Client: The site on this Enterobacteriaceae homolog of E. coli HemY mixes greasy and charged side chains along helices that run into a loop. How does a nanobody cover both?

Target: MGDRPLLWSTLGQSLMKHGEWQEATLAFRAALKQRPDAYDYAWLADALDRLHQPEEAATMRRDGLMLTLQNNNPPQ

Starting nanobody: EVQLVESGGGLVQAGGSLRLFCAASGFTLNDYDMAWLRQAPGKRREWVALILDSGYIFYADSVKDRFTISRDNAKNTVSLQMNSLKPEDTAIYFCARAIDDGRILWGQGTQVTVSS

Computed backbone of the complex, before any changes:
Amino acid sequence: MGDRPLLWSTLGQSLMKHGEWQEATLAFRAALKQRPDAYDYAWLADALDRLHQPEEAATMRRDGLMLTLQNNNPPQ
Amino acid sequence: EVQLVESGGGLVQAGGSLRLFCAASGFTLNDYDMAWLRQAPGKRREWVALILDSGYIFYADSVKDRFTISRDNAKNTVSLQMNSLKPEDTAIYFCARAIDDGRILWGQGTQVTVSS
Repeated sequence: MGDRPLLWSTLGQSLMKHGEWQEATLAFRAALKQRPDAYDYAWLADALDRLHQPEEAATMRRDGLMLTLQNNNPPQ
Repeated sequence: EVQLVESGGGLVQAGGSLRLFCAASGFTLNDYDMAWLRQAPGKRREWVALILDSGYIFYADSVKDRFTISRDNAKNTVSLQMNSLKPEDTAIYFCARAIDDGRILWGQGTQVTVSS
């Protein structure tokens, strides 16, 4: 179970390198169903931009940024 | 060096307004996703508003229709107009620059206190 999201994420990244944007979104969504991950949200947003879906891409970027910003502490 | 400096915080009565500013130095603010977050004593930090480098804007449900995020490229600032303030808006407010690789540049924070 713990390595299954990584397998989907790795597949998605390979699909992105080969220009298979639609299939990449399916892979990244499969990974995100298992657990939230800021990098997978960013990759998914990139794929959606390539598919000319900028509003959904922005929503995925928001979701990834929310994870990043809430998990990091300010220097105070 | 790169840094963010928040200003505009203070004490205000409930129902009042404040405008926060976040000034960036060492980089062009408009090239990055920028955020406002806040942390009240004893509570988890929560995001408040986001402005993406693409121009898309998002707000947390708790501040929607009361707060407005905006950028001023000439001054290299992002600001947060806060209207209809409530005591539960009392918090330290932070400006943040996000990068795709998960790195965050934080400001030092500015205190907002809303009295009843």

Consultant: It has to bury nonpolar surface without stranding charges away from water. All structures and binding outcomes here come from a prediction model, not from measurement. Numbering runs sequentially along each chain, without an antibody scheme. Each variant builds on the working design, the best so far.

Client: Binder Leu52 in CDR2 touches target Ala58, while Ile57 has no steady contact. Is L52F with I57T something I'd regret ordering?

Consultant: Probably; predicted binding gets far worse. Phe52 reaches target Arg61, Arg62 and Leu65, Thr57 stays uninvolved, and binder Asp33 loses Leu65. The ring may crowd its neighbour, though neither edit is isolated.

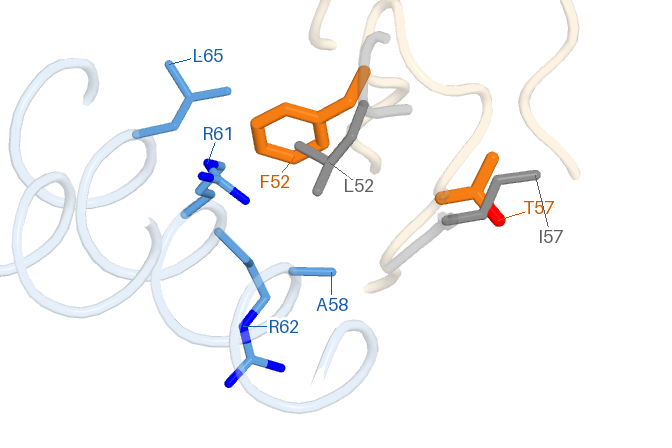
L52F and I57T near target Ala58, Arg61, Arg62 and Leu65, with old side chains gray, new ones orange and target residues blue. These views use one predicted model apiece and draw its polar contacts as dashes; the discussion ignores those that don't recur across predictions.

Client: Binder Leu50, also in CDR2, rests against target Arg62. Does L50F weaken or strengthen the grip?

Consultant: Neither; the predicted grip is essentially unchanged. Phe50 keeps Arg62 and adds target Leu65, Met66 and Leu69. That greasy patch apparently accommodates a ring without rewarding it, so Leu50 stays.

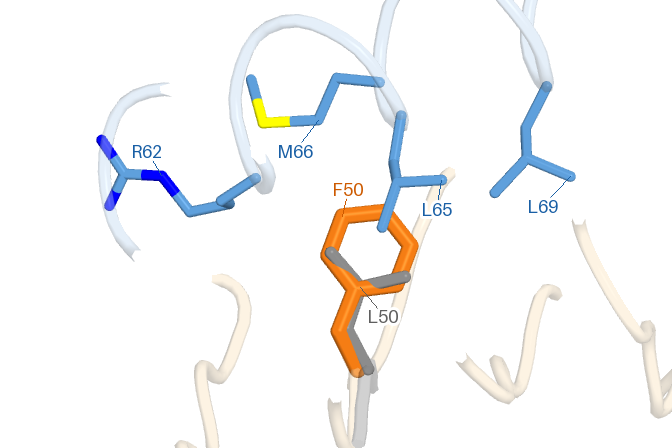
L50F beside target Arg62, Leu65, Met66 and Leu69.

Client: Binder Asp33 in CDR1 meets target Leu65, and Phe58 in CDR2 covers target Ala58 and Arg62. Briefly: D33L with F58S, and binding?

Consultant: They impair it severely in the prediction, leaving no reliable pose. Serine gives up a broad packing face and leucine removes a charge; either could matter.

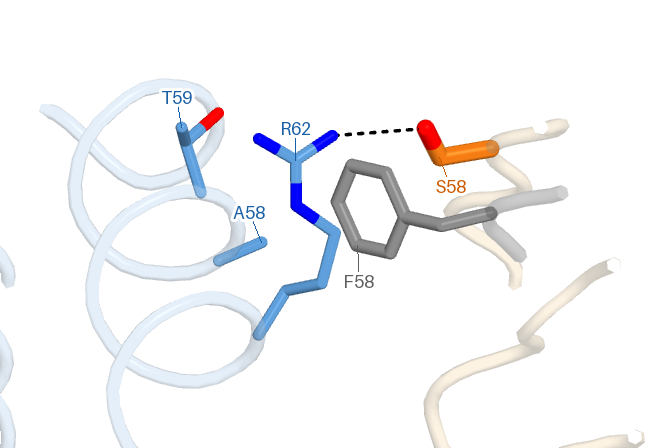
F58S beside target Ala58, Thr59 and Arg62.

Client: Do D33E and L52F, replacing binder residues that touch target Leu65 and Ala58 respectively, impair binding?

Consultant: Yes, modelled binding is badly impaired. Glu33 only grazes Leu65, while Phe52 again lies against target Arg61, Arg62 and Leu65. Both variants with that ring fare poorly, which casts suspicion on it without proving the case.

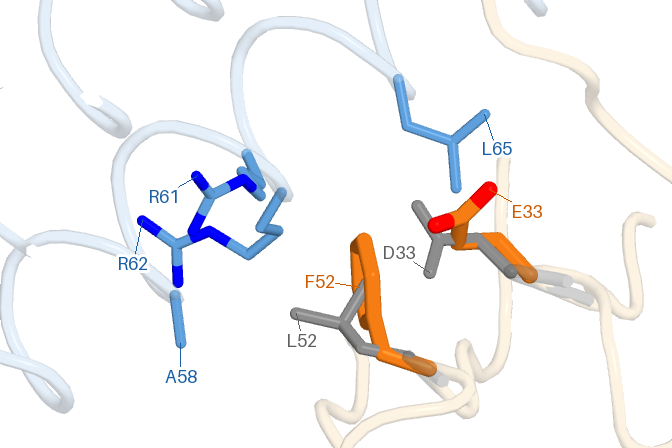
L52F and D33E near target Ala58, Arg61, Arg62 and Leu65.

Client: Binder Ala96 in CDR3 just brushes target Leu69, and Leu50 contacts target Arg62. Would I regret L50G with A96T?

Consultant: Probably; expected binding drops sharply, and the complex has no dependable pose. Glycine may leave a cavity, or branched threonine may not fit.

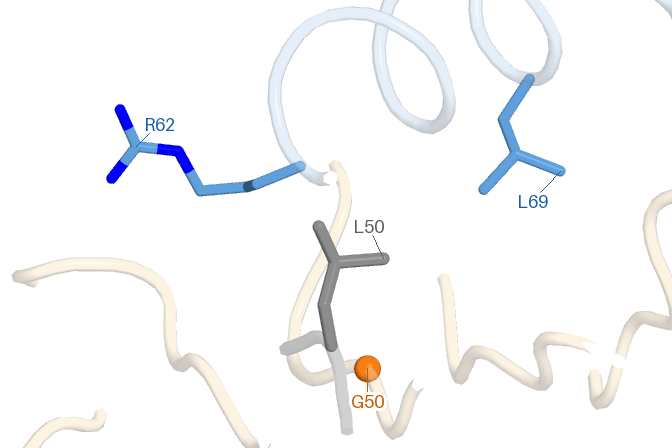
L50G beside target Arg62 and Leu69.

Client: Could you advise whether D33L with L50F, at the binder's contacts with target Leu65 and Arg62, weakens or strengthens the grip?

Consultant: It greatly weakens the predicted grip, with no trustworthy placement. Since L50F alone is neutral, D33L or the combination seems responsible. A greasy neighbour evidently doesn't guarantee that leucine suits position 33.

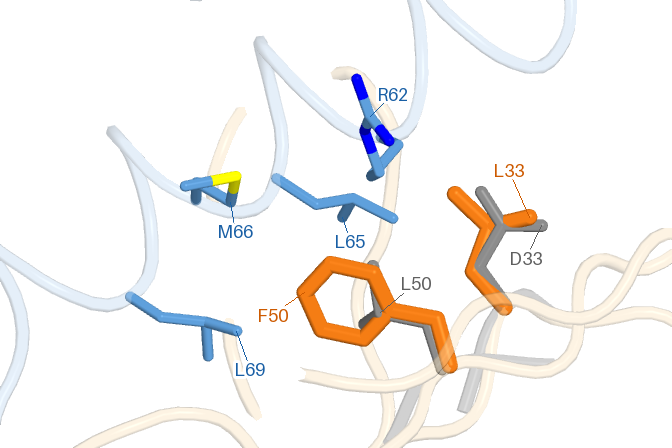
L50F and D33L near target Arg62, Leu65, Met66 and Leu69.

Client: Binder Phe58 lies over target Ala58 and Arg62, and Ala96 skims target Leu69. What about F58S with A96L?

Consultant: Computed binding is much poorer, and the pose is unresolved. Losing the ring is again a plausible cause, but leucine could also overfill alanine's space.

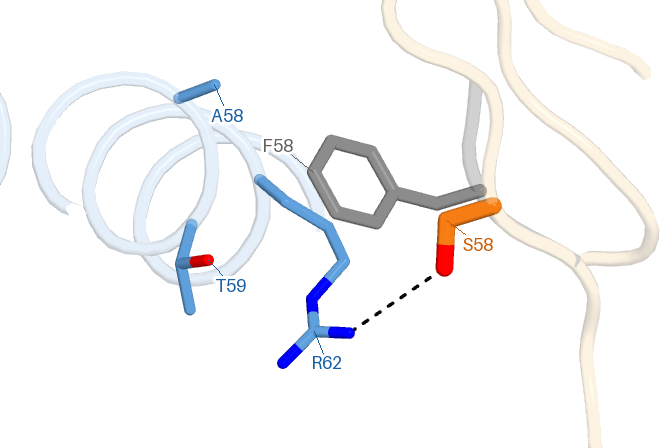
F58S near target Ala58, Thr59 and Arg62.

Client: Binder Leu50 and Phe58 share target Arg62, with Phe58 also on target Ala58. Does L50E with F58Y impair binding?

Consultant: Yes, heavily; the prediction finds no convincing pose. Glutamate might seem a partner for arginine, but burying its charge near greasy residues is probably costly. Tyrosine's added hydroxyl could also contribute.

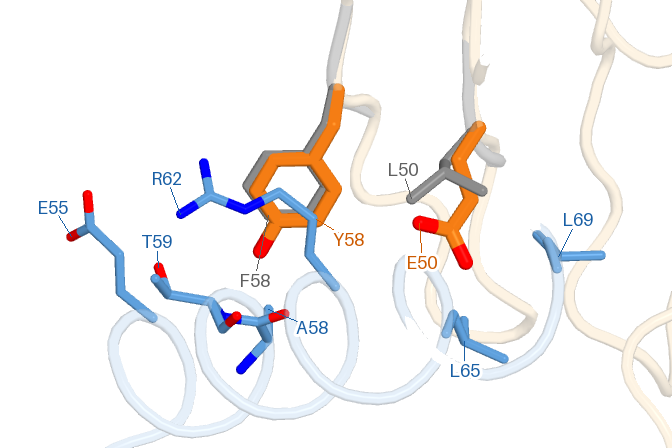
F58Y and L50E, laid onto the earlier design's pose, near target Glu55, Ala58, Thr59, Arg62, Leu65 and Leu69.

Client: In CDR3, binder Gly102 hardly reaches target Thr68 and Asn72, while Ile104 sits against those and Leu69. Would I regret G102T with I104V?

Consultant: No, predicted binding improves, and both edits enter the working design. Thr102 packs against target Tyr39, and its backbone hydrogen-bonds to Asn72. Val104 keeps isoleucine's partners, and binder Asp101 gains a backbone hydrogen bond to Thr68. The loop may seat better, though the credit can't be divided.

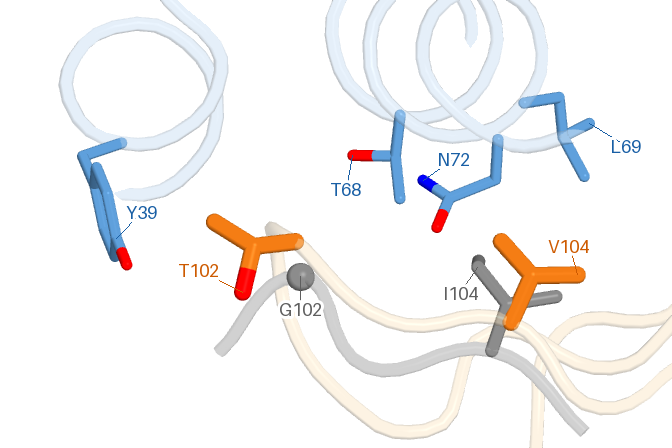
I104V and G102T among target Tyr39, Thr68, Leu69 and Asn72.

Client: Binder Tyr56 in CDR2 lies along target Glu55 and Ala58, and Phe58 along target Ala58 and Arg62. Does Y56W with F58V weaken or strengthen the grip?

Consultant: It weakens the modelled grip drastically, leaving the placement uncertain. Enlarging one ring while removing the other may spoil their fit against the helix.

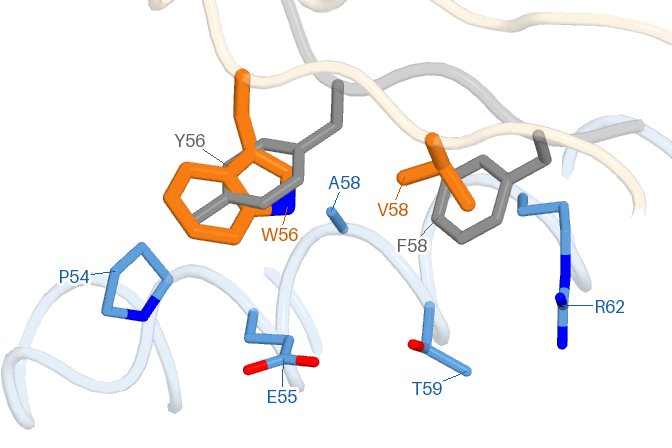
Y56W and F58V near target Pro54, Glu55, Ala58, Thr59 and Arg62.

Client: Binder Asn30 in CDR1 has no lasting target contact. Briefly: N30G and binding?

Consultant: No appreciable predicted effect. Gly30 also stays clear of the target, which probably explains the indifference. Asn30 remains.

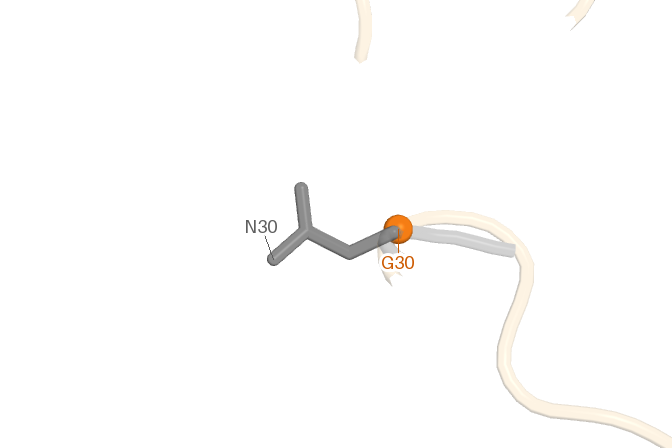
N30G, with no target residue close enough to draw.

Client: Does L50K, replacing the binder leucine against target Arg62, impair binding?

Consultant: Yes, predicted binding is severely impaired, with no credible pose. This edit stands alone, so the loss belongs to position 50. Lysine probably brings positive charge too near Arg62 and the greasy patch, where leucine and phenylalanine are both tolerated.

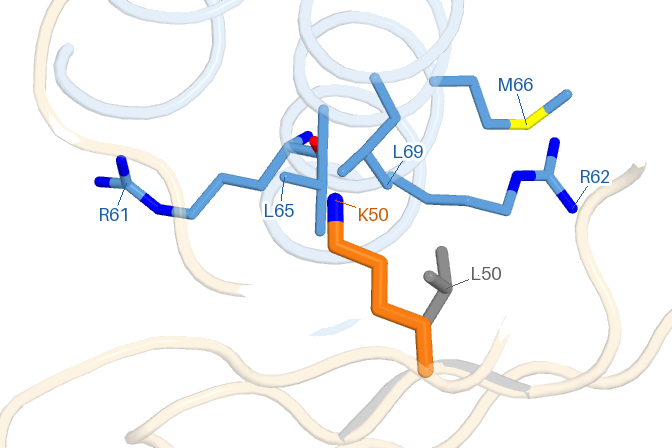
L50K, laid onto the earlier design's pose, near target Arg61, Arg62, Leu65, Met66 and Leu69.

Client: Binder Thr102 touches target Tyr39 and bonds through its backbone to target Asn72. Is T102V something I'd regret?

Consultant: Not really; expected binding is about the same. Valine preserves both interactions, suggesting that threonine's hydroxyl is dispensable. The working design keeps Thr102.

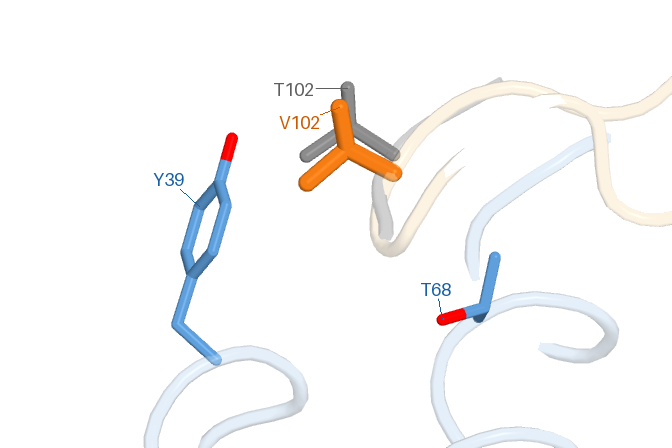
T102V beside target Tyr39 and Thr68.

Client: Binder Leu29 in CDR1 makes no steady contact. Asp101 in CDR3 meets target Ala38 and Tyr39, its backbone bonding to Thr68. Does L29V with D101N weaken or strengthen the grip?

Consultant: It strengthens the predicted grip, and both edits carry forward. Val29 stays off the target and Asn101 keeps the same partners, so contacts don't explain the gain. A neutral amide may be cheaper to bury, or valine may adjust CDR1.

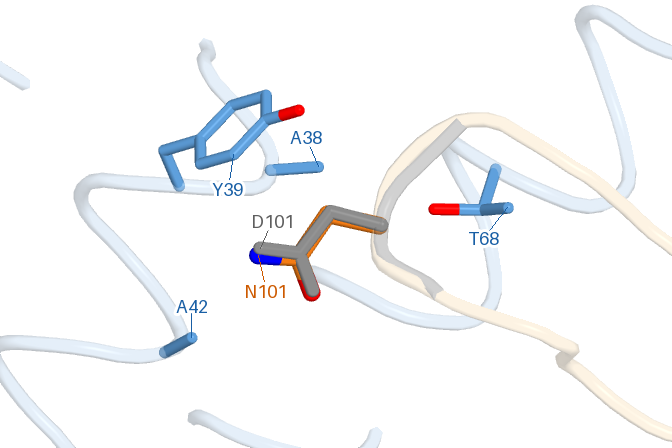
D101N near target Ala38, Tyr39, Ala42 and Thr68.

Client: Binder Tyr56 covers target Glu55 and Ala58. Briefly: Y56I and binding?

Consultant: It impairs modelled binding. Ile56 retains only Ala58, and binder Phe58 loses a contact with target Thr59, although binder Arg45 gains a hydrogen bond to the target's Gln70 backbone. Isoleucine probably lacks the ring's reach, so Tyr56 stays.

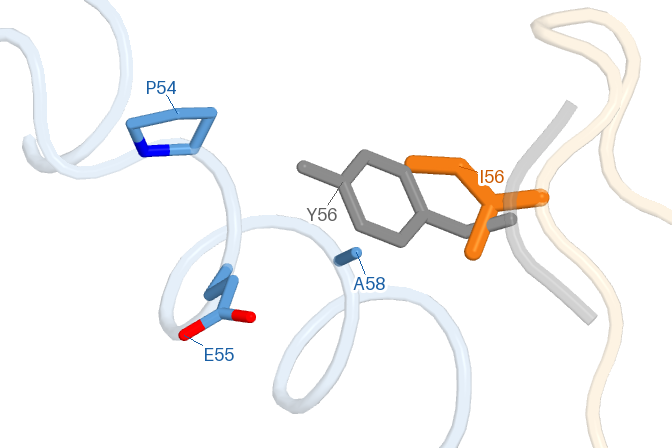
Y56I beside target Pro54, Glu55 and Ala58.

Client: Binder Ala98 in CDR3 only grazes target Leu65. Does A98K impair binding?

Consultant: No, it improves predicted binding and joins the working design. Lys98 packs against Leu65, and binder Asp33 regains contact there. Lysine's hydrocarbon stem probably covers the leucine while its charged tip stays in water.

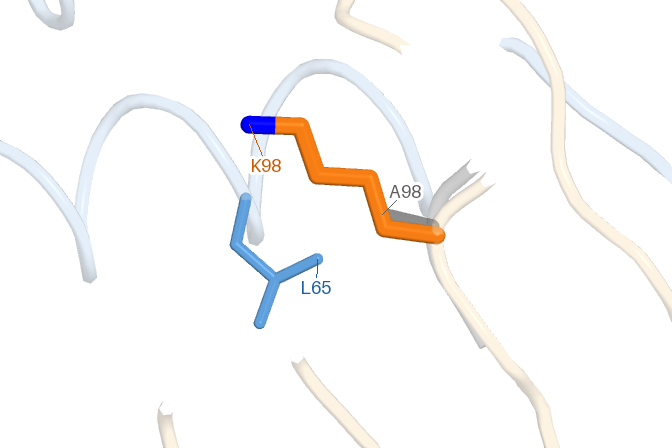
A98K beside target Leu65.

Client: Which design comes out best overall?

Consultant: The one carrying L29V, A98K, D101N, G102T and I104V. It is predicted to bind far better than the start, with a confidently modelled interface.

Its sequence: EVQLVESGGGLVQAGGSLRLFCAASGFTVNDYDMAWLRQAPGKRREWVALILDSGYIFYADSVKDRFTISRDNAKNTVSLQMNSLKPEDTAIYFCARKIDNTRVLWGQGTQVTVSS

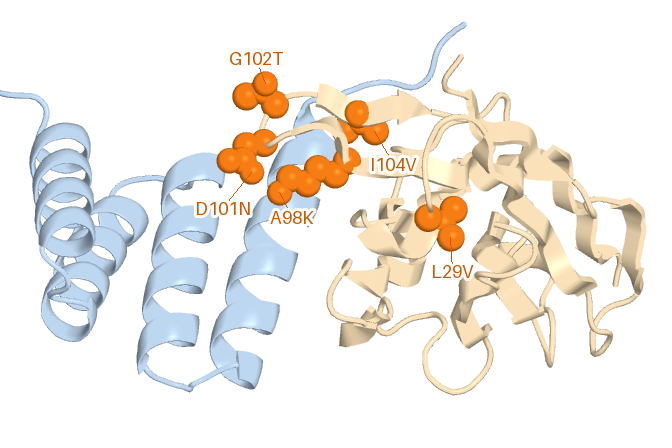
The whole final complex, with the target pale blue, the binder pale orange and side chains that differ from the start as orange spheres.

Client: So what does this target want?

Consultant: The predictions favor covering its nonpolar stripe: binder Asp33, Leu50 and Lys98 on target Leu65, Trp47 on Met66, and Leu37 and Val104 on Leu69. Position 50 suits leucine or phenylalanine. Farther along the helix, they favor Leu52 and the rings of Tyr56 and Phe58 around target Ala58.

In CDR3, they favor Asn101 and a small branched residue at 102 against target Tyr39, with backbone hydrogen bonds to Thr68 and Asn72. The binder's framework Arg45, Phe94 and Trp106 hold the target loop from Asn72 to Pro75, though no variant tests them.

The clearest things to avoid are lysine at binder position 50 and isoleucine at 56. Phenylalanine at 52, glycine or glutamate at 50, and replacing Asp33, Phe58 or Ala96 also look unfavorable, but that evidence comes only from paired edits.